Substitutions in a minibinder against a DUF7662 domain-containing protein

The target was a DUF7662 domain-containing protein with this sequence: MSKYDGLRDHLRTRAGEVTYSLEEVADLVPGGLPPSAYRYPAWWSNGDRTHPHSRSWEDAGYAAYPDLALRRVRFVPAPPTAR

The starting minibinder was: NKSDEELAKKIIKKVVKKSTSFKTISEFISFIKKQIKKELKKMSSKKVIKKFLKKLHKALKKVMPKHLEAIVIAIEDVLEDYDINFDASFYEDD

This is the structural model for those sequences.
């Protein structure tokens, strides 16, 4: 069980590309997002199963594309990664 | 029992060595997380772990400022893995 399960479950209810402010994403995560989520694009990297946060949106079928200058993230439907 | 300083030096030595050979930033973050967790096995409370990680962050930042992105992400991942609350004050120099 991960603090990011709420984000995964929320994204599973969506269809198509969605864009959120970082604060909207934080509201889906108990305790909010860590400082790196606001500061480093690498925190939002796709394809790395060692990060619980990236597993959450990828397990929901999405890839994340941040724009930290605008404090937003775009979630785009992506093909499932091989296991 | 080793001092916090001695445990931090052990982690730093390994992380500095790896910094010359990783292929992706994700690989490096994973490596840093692994080295930290090995030393945390001897620590029994969230307060002790948080204090150690704060000291470790300061030490790694000083030795490896160009790798700060990977260091910070790795430390935050560890804090979250141990269910330790933290915020931006974690990075302050007091």
């Amino acid at each position: 069980m991960s603090k990011y399960d709420g984000l995964r479950d929320h994204l599973r209810t969506r269809a198509g590309e969605v864009t959120y402010s970082l604060e909207e994403v934080a509201d889906l995560v108990p305790g909010g997002l860590p400082p790196s989520a606001y500061r480093y694009p690498a925190w939002w990297s796709n394809g790395d199963r060692t990060h619980p946060h990236s597993r959450s949106w990828e397990d929901a079928g999405y890839a994340a594309y941040p724009d930290l200058a605008l404090r937003r993230v775009r979630f785009v439907p992506a093909p499932p990664t091989a296991r | 029992n080793k001092s916090d300083e001695e445990l931090a030096k052990k982690i730093i030595k390994k992380v500095v060595k790896k910094s010359t050979s990783f292929k992706t930033i994700s690989e490096f973050i994973s490596f840093i997380k692994k080295q930290i967790k090995k030393e945390l096995k001897k620590m029994s409370s969230k307060k002790v772990i948080k204090k150690f990680l704060k000291k470790l962050h300061k030490a790694l930042k000083k030795v490896m400022p160009k790798h700060l992105e990977a260091i910070v992400i790795a430390i935050e991942d560890v804090l979250e893995d141990y269910d330790i609350n933290f915020d931006a004050s974690f990075y302050e120099d007091d």

All structures and binding changes here were predicted by computation, and none was measured.

The first step was Y91Q, in a binder loop where the tyrosine rested against the target's P35. Were the binder to take on this substitution, the predicted result would be essentially no change in binding. Glutamine still touched P35, and the binder's D93 gained a salt bridge to the target's R39 without evident benefit. The starting design remained the reference, the best design so far.

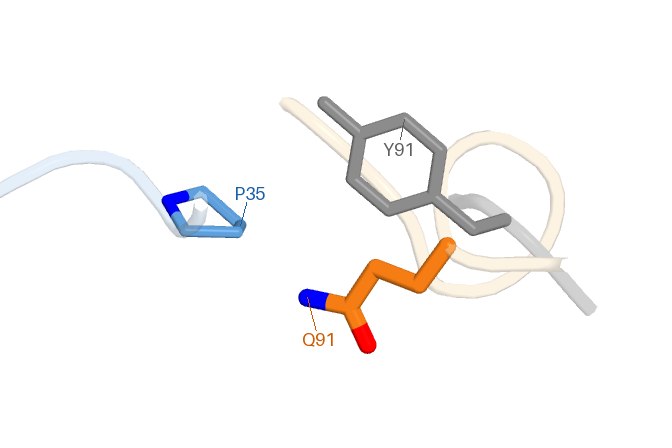
Y91Q beside the target's P35, with the old side chain gray, the new one orange and target residues blue. Only one of the repeated predictions is pictured each time, with dashes for its possible hydrogen bonds; the text goes by what most predictions agree on, which may be fewer bonds.

Next came E76R, in the binder's fourth helix. The glutamate lay against the target's P34 and S36 and hydrogen-bonded to the backbone and side chain of S36. Compared with the reference, E76R was predicted to reduce affinity sharply, and it was discarded. No reliable bound arrangement emerged. Arginine is long and positive, and probably could not replace a carboxylate that accepted hydrogen bonds from S36.

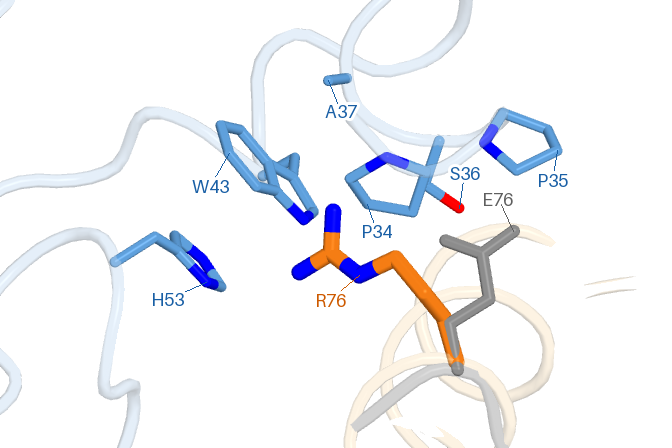
E76R laid onto the earlier design's pose, near target residues P34, P35, S36 and W43.

D87E lengthened a loop aspartate that only grazed the target's P35. The variant and the reference were predicted to bind about equally, so aspartate stayed. The glutamate made no consistent contact with the target, which suggested that the original touch mattered little.

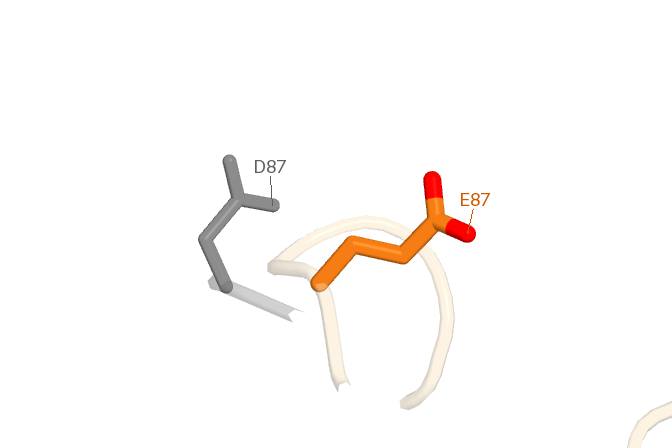
D87E, with no target residue close enough to be drawn.

Y91I returned to the loop tyrosine beside the target's P35. As modelled, it appeared to leave binding unaffected, and it was not adopted. Isoleucine kept the proline contact, as glutamine had, so an aromatic ring seemed unnecessary here.

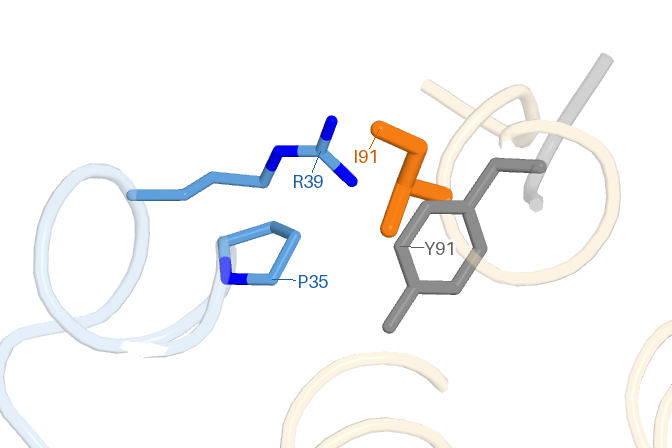
Y91I with the target's P35 and R39.

I73V shortened a fourth-helix isoleucine that nestled against the target's Y40, A42 and W43. The variant was predicted to be a much weaker binder than the reference and was rejected. It could not be placed on the target with confidence. Valine is only one carbon smaller, so this hydrophobic patch probably needed to be filled closely.

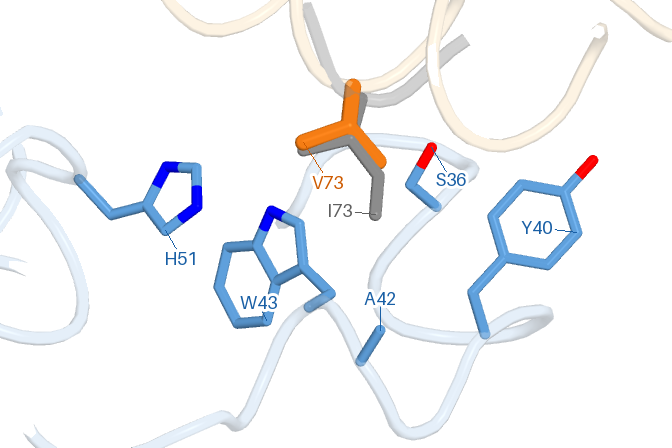
I73V among the target's S36, Y40, A42, W43 and H51.

In the binder's second helix, S26Y replaced a serine that touched and hydrogen-bonded to the target's D48. The prediction was no gain and no loss, and serine was retained. Tyrosine lay against D48 without the hydrogen bond, so that bond was apparently dispensable or offset by the ring's contact.

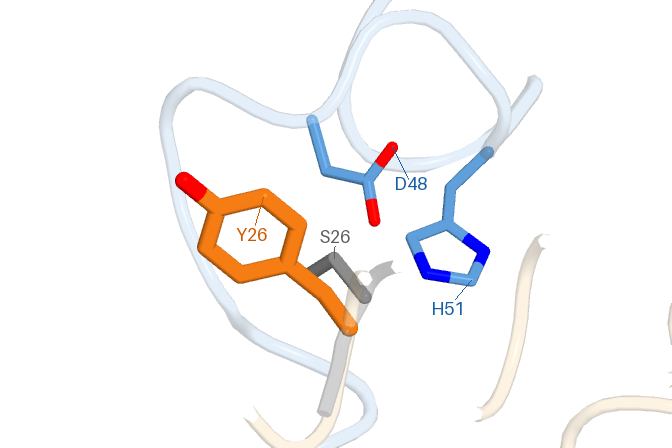
S26Y near the target's D48 and H51.

E76D shortened the glutamate that met the target's P34 and hydrogen-bonded to S36. With this substitution, the expected result was an improvement in binding, and the variant became the reference. Aspartate kept the P34 contact and the bonds to the backbone and side chain of S36, while the binder's E80 now also reached P34. The shorter, less flexible acid may have made the same bonds with a snugger fit.

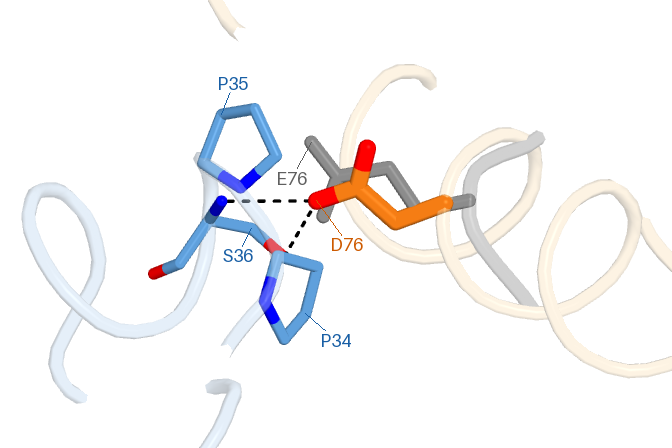
E76D beside the target's P34, P35 and S36.

V72Q altered a fourth-helix valine that leaned on the target's Y40. Relative to the new reference, it was predicted to lower affinity, and valine was kept. Glutamine touched S36 as well as Y40, but a flexible polar group was probably a poorer partner for the aromatic ring than a compact hydrophobic one.

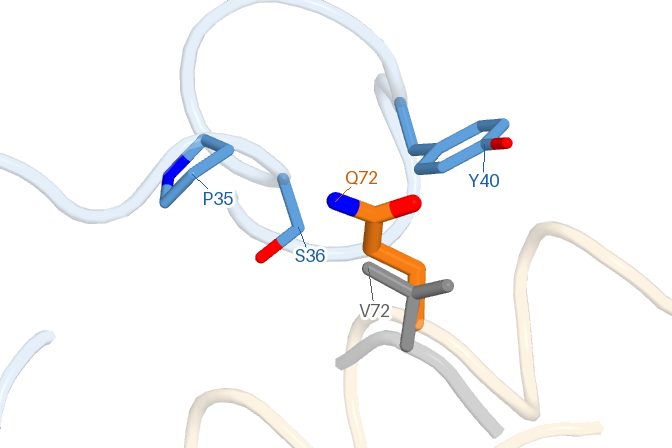
V72Q with the target's P35, S36 and Y40.

D76N changed the recently introduced aspartate, which touched the target's P34 and bonded to S36, into its amide. The variant was predicted to bind far more weakly than the reference and was dropped. Its position on the target was uncertain. Asparagine is nearly the same size but is neutral and trades an acceptor oxygen for a donor group. Together with the arginine result, this pointed to a need for the carboxylate itself.

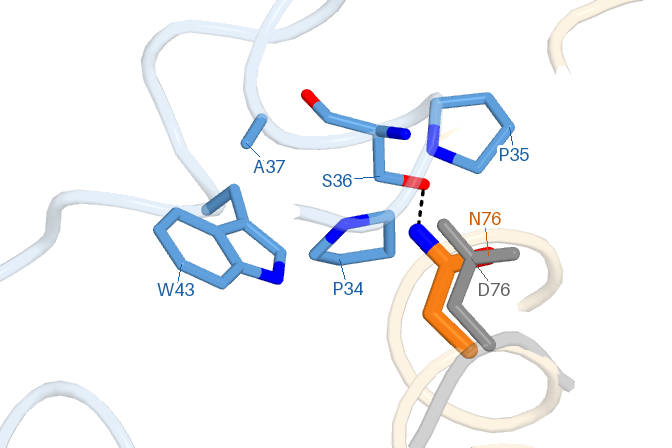
D76N near the target's P34, P35, S36 and W43.

F86M replaced a loop phenylalanine that covered the target's P34 and P35. In the model it impaired binding severely, so the reference stood. Methionine still touched both prolines, and the contacts alone did not explain the loss. A flat aromatic ring may have fitted the proline rings better than a flexible chain could.

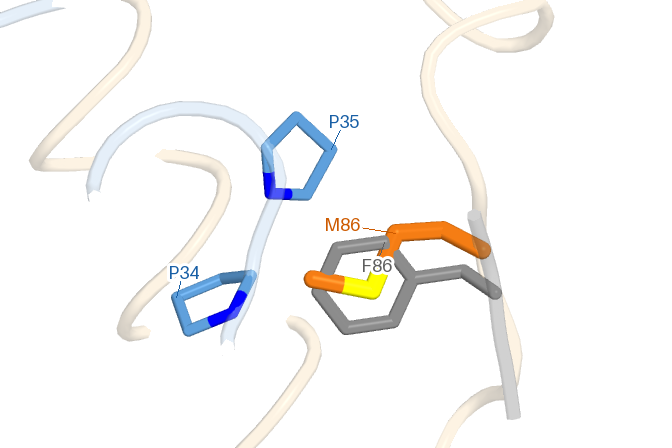
F86M against the target's P34 and P35.

S30L removed a second-helix hydroxyl that hydrogen-bonded to the target's T50. This variant was predicted to be no different from the reference in binding and was not carried forward. Leucine rested against T50 instead, perhaps trading a polar contact for a nonpolar one of similar value.

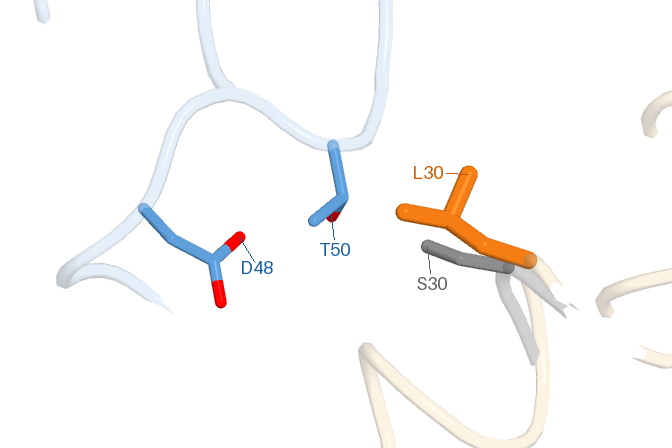
S30L near the target's D48 and T50.

D77E extended a fourth-helix aspartate that hydrogen-bonded to the target's H51. This one was a keeper, with much better predicted binding, and it joined E76D in the reference. Glutamate preserved the bond and also lay against H51 and H53. Elsewhere, the binder's S26 backbone and S30 gained hydrogen bonds to H51, and its A88 met P35. The extra reach probably let the acid settle against the histidines and seated the surrounding interface better.

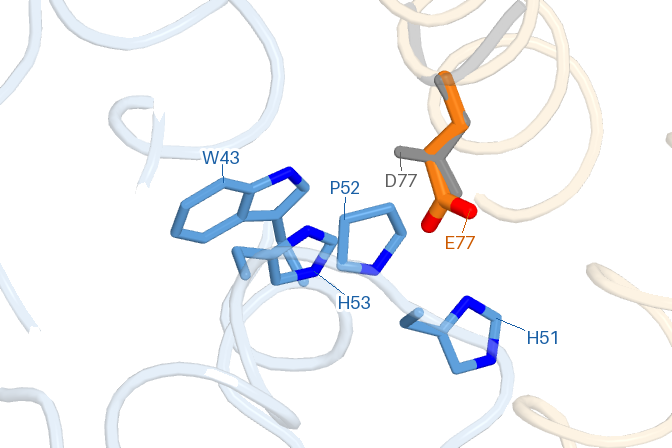
D77E with the target's W43, H51, P52 and H53.

I25L rearranged the branching of a second-helix residue that sat against the target's A42. Were the binder to adopt it, a loss of binding would be expected, so isoleucine stayed. Leucine hardly reached A42. The binder's E69 also stopped resting against A42, and the bonds from the S26 backbone and S30 to H51 disappeared. The change of shape seemed to loosen the local fit.

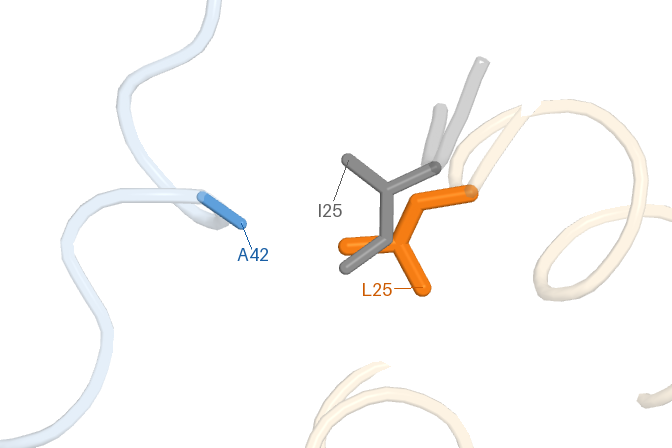
I25L beside the target's A42.

S30T added a methyl group to the serine that now bonded to the target's T50 and H51. Compared with the reference, it was predicted to preserve affinity, and it was left out. Threonine kept the T50 bond, but both it and the binder's S26 backbone lacked their bonds to H51. Those bonds were therefore unlikely to be the main explanation for the effects of D77E or I25L.

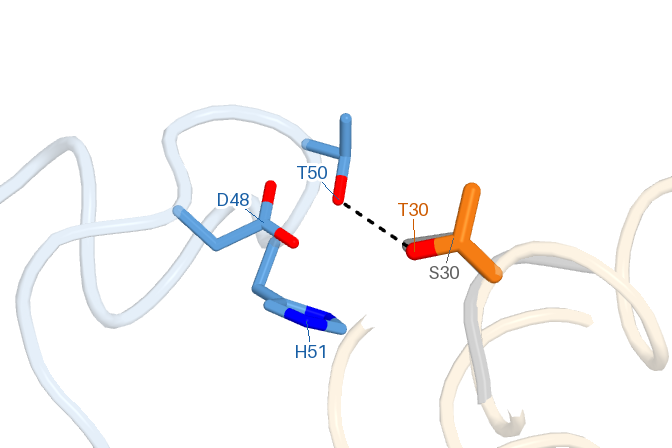
S30T near the target's D48, T50 and H51.

E80Y replaced a fourth-helix glutamate that touched the target's K3, Y4 and P34, forming a salt bridge with K3 and a hydrogen bond with Y4. The variant bound far more weakly than the reference in the prediction and was discarded. Tyrosine still lay against K3 and Y4 but made neither polar interaction, and both it and the binder's F86 lost touch with P34. Bulk apparently could not stand in for a well-placed charge.

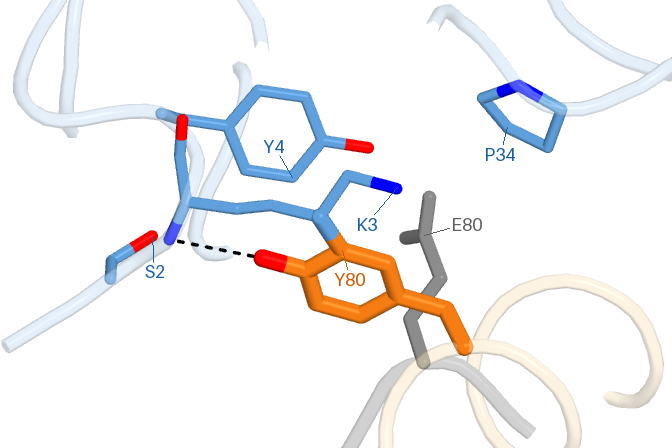
E80Y with the target's S2, K3, Y4 and P34.

D87V revisited the loop aspartate at the fringe of the target's P35. As modelled, it greatly impaired binding and was rejected. No trustworthy complex was obtained, and so faint an original contact did not explain why. Since glutamate had been tolerated, a branched hydrophobic residue may have disturbed the loop that presented the binder's F86.

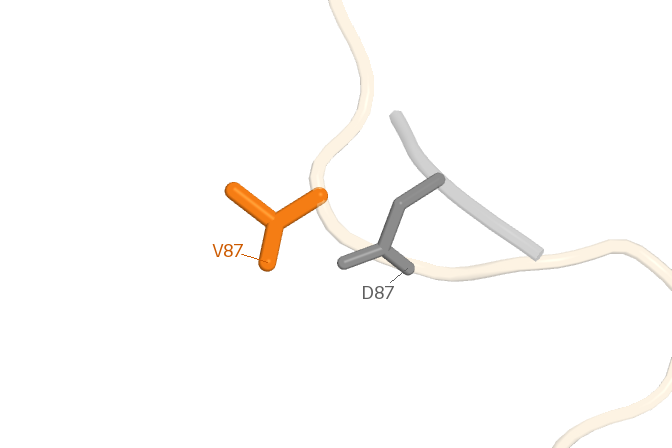
D87V laid onto the earlier design's pose, with no target residue close enough to be drawn.

A88E put an acid in place of a loop alanine that touched the target's P35. The variant was computed to be neither a stronger nor a weaker binder than the reference, so alanine remained. Glutamate kept the P35 contact, presumably leaving its charge exposed to solvent.

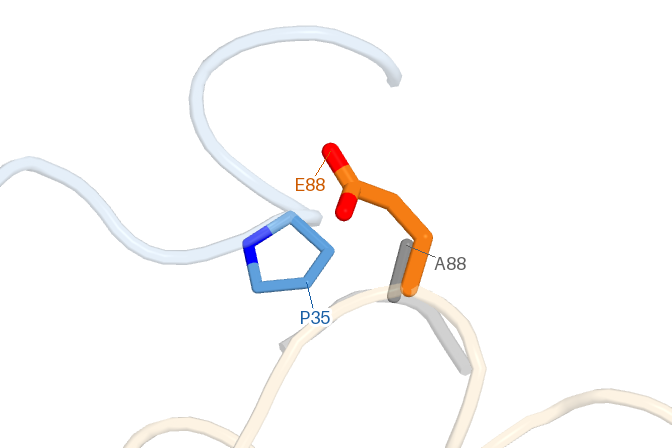
A88E beside the target's P35.

S26T enlarged the second-helix serine, which at this stage touched the target's D48, hydrogen-bonded to D48 and H51, and also bonded to H51 through its backbone. It brought no predicted gain or loss and was not kept. Threonine retained everything except the side-chain bond to H51, again suggesting a tolerant position.

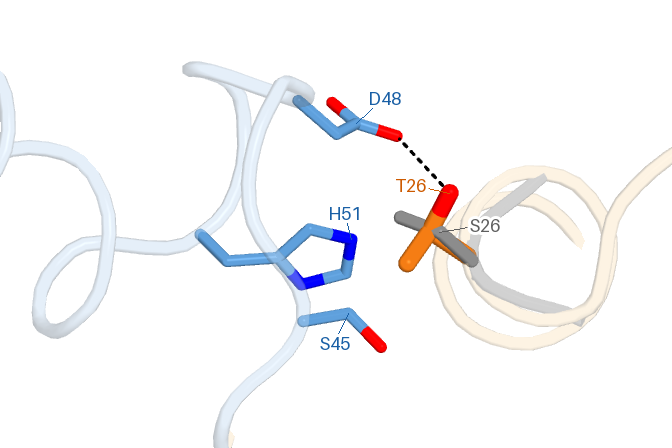
S26T near the target's S45, D48 and H51.

E27K reversed the charge of a second-helix residue that only brushed the target's D48. With this substitution, binding was expected to improve, and the variant became the reference. Lysine also made only glancing contact with D48, so direct contacts did not account for the gain. Replacing repulsion between nearby acids with a longer-range attraction was a plausible cause.

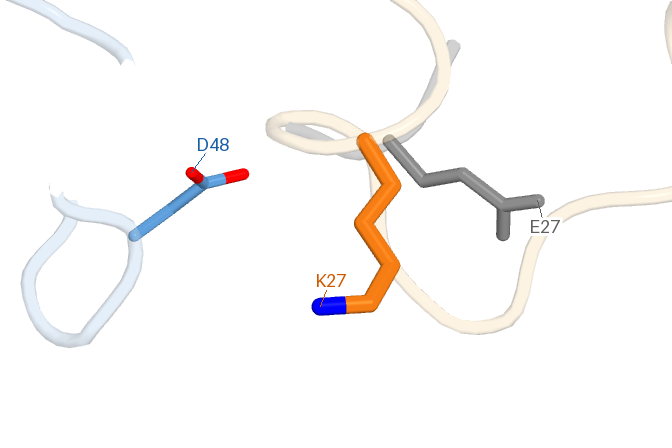
E27K near the target's D48.

The best design overall carried E27K/E76D/D77E and was predicted to bind far better than the starting design, with a confidently modelled interface: NKSDEELAKKIIKKVVKKSTSFKTISKFISFIKKQIKKELKKMSSKKVIKKFLKKLHKALKKVMPKHLEAIVIAIDEVLEDYDINFDASFYEDD

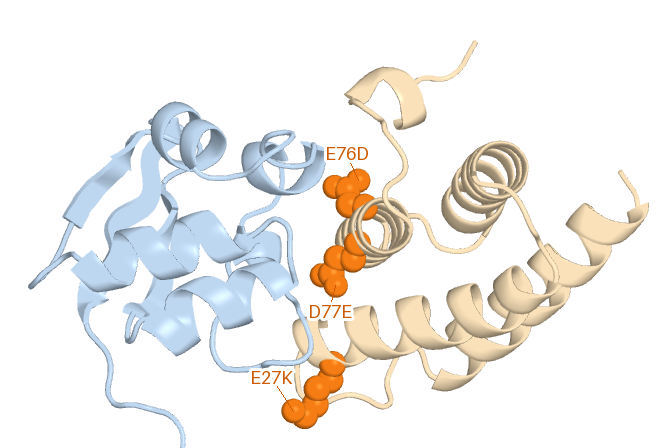
The final complex, with the target pale blue, the binder pale orange and the side chains that differ from the start as orange spheres.

For this target, the predictions favored a binder whose fourth helix presented acids of particular lengths: aspartate at 76 for the target's S36, glutamate at 77 for H51 and H53, and glutamate at 80 for K3 and Y4. They also favored closely fitting nonpolar side chains, with the binder's I73 against Y40, A42 and W43, its V72 against Y40, its I25 against A42, and its aromatic F86 over P34 and P35. Near the target's D48, lysine was preferred to glutamate at binder position 27.

Binder positions 26, 30, 88 and 91 accepted the alternatives tried without predicted gain. The changes to avoid, on these predictions, were removing the carboxylate at 76 or 80, shrinking I73, rebranching I25, making V72 polar, exchanging the ring of F86 for a flexible chain, and placing valine at 87, even though that position hardly met the target.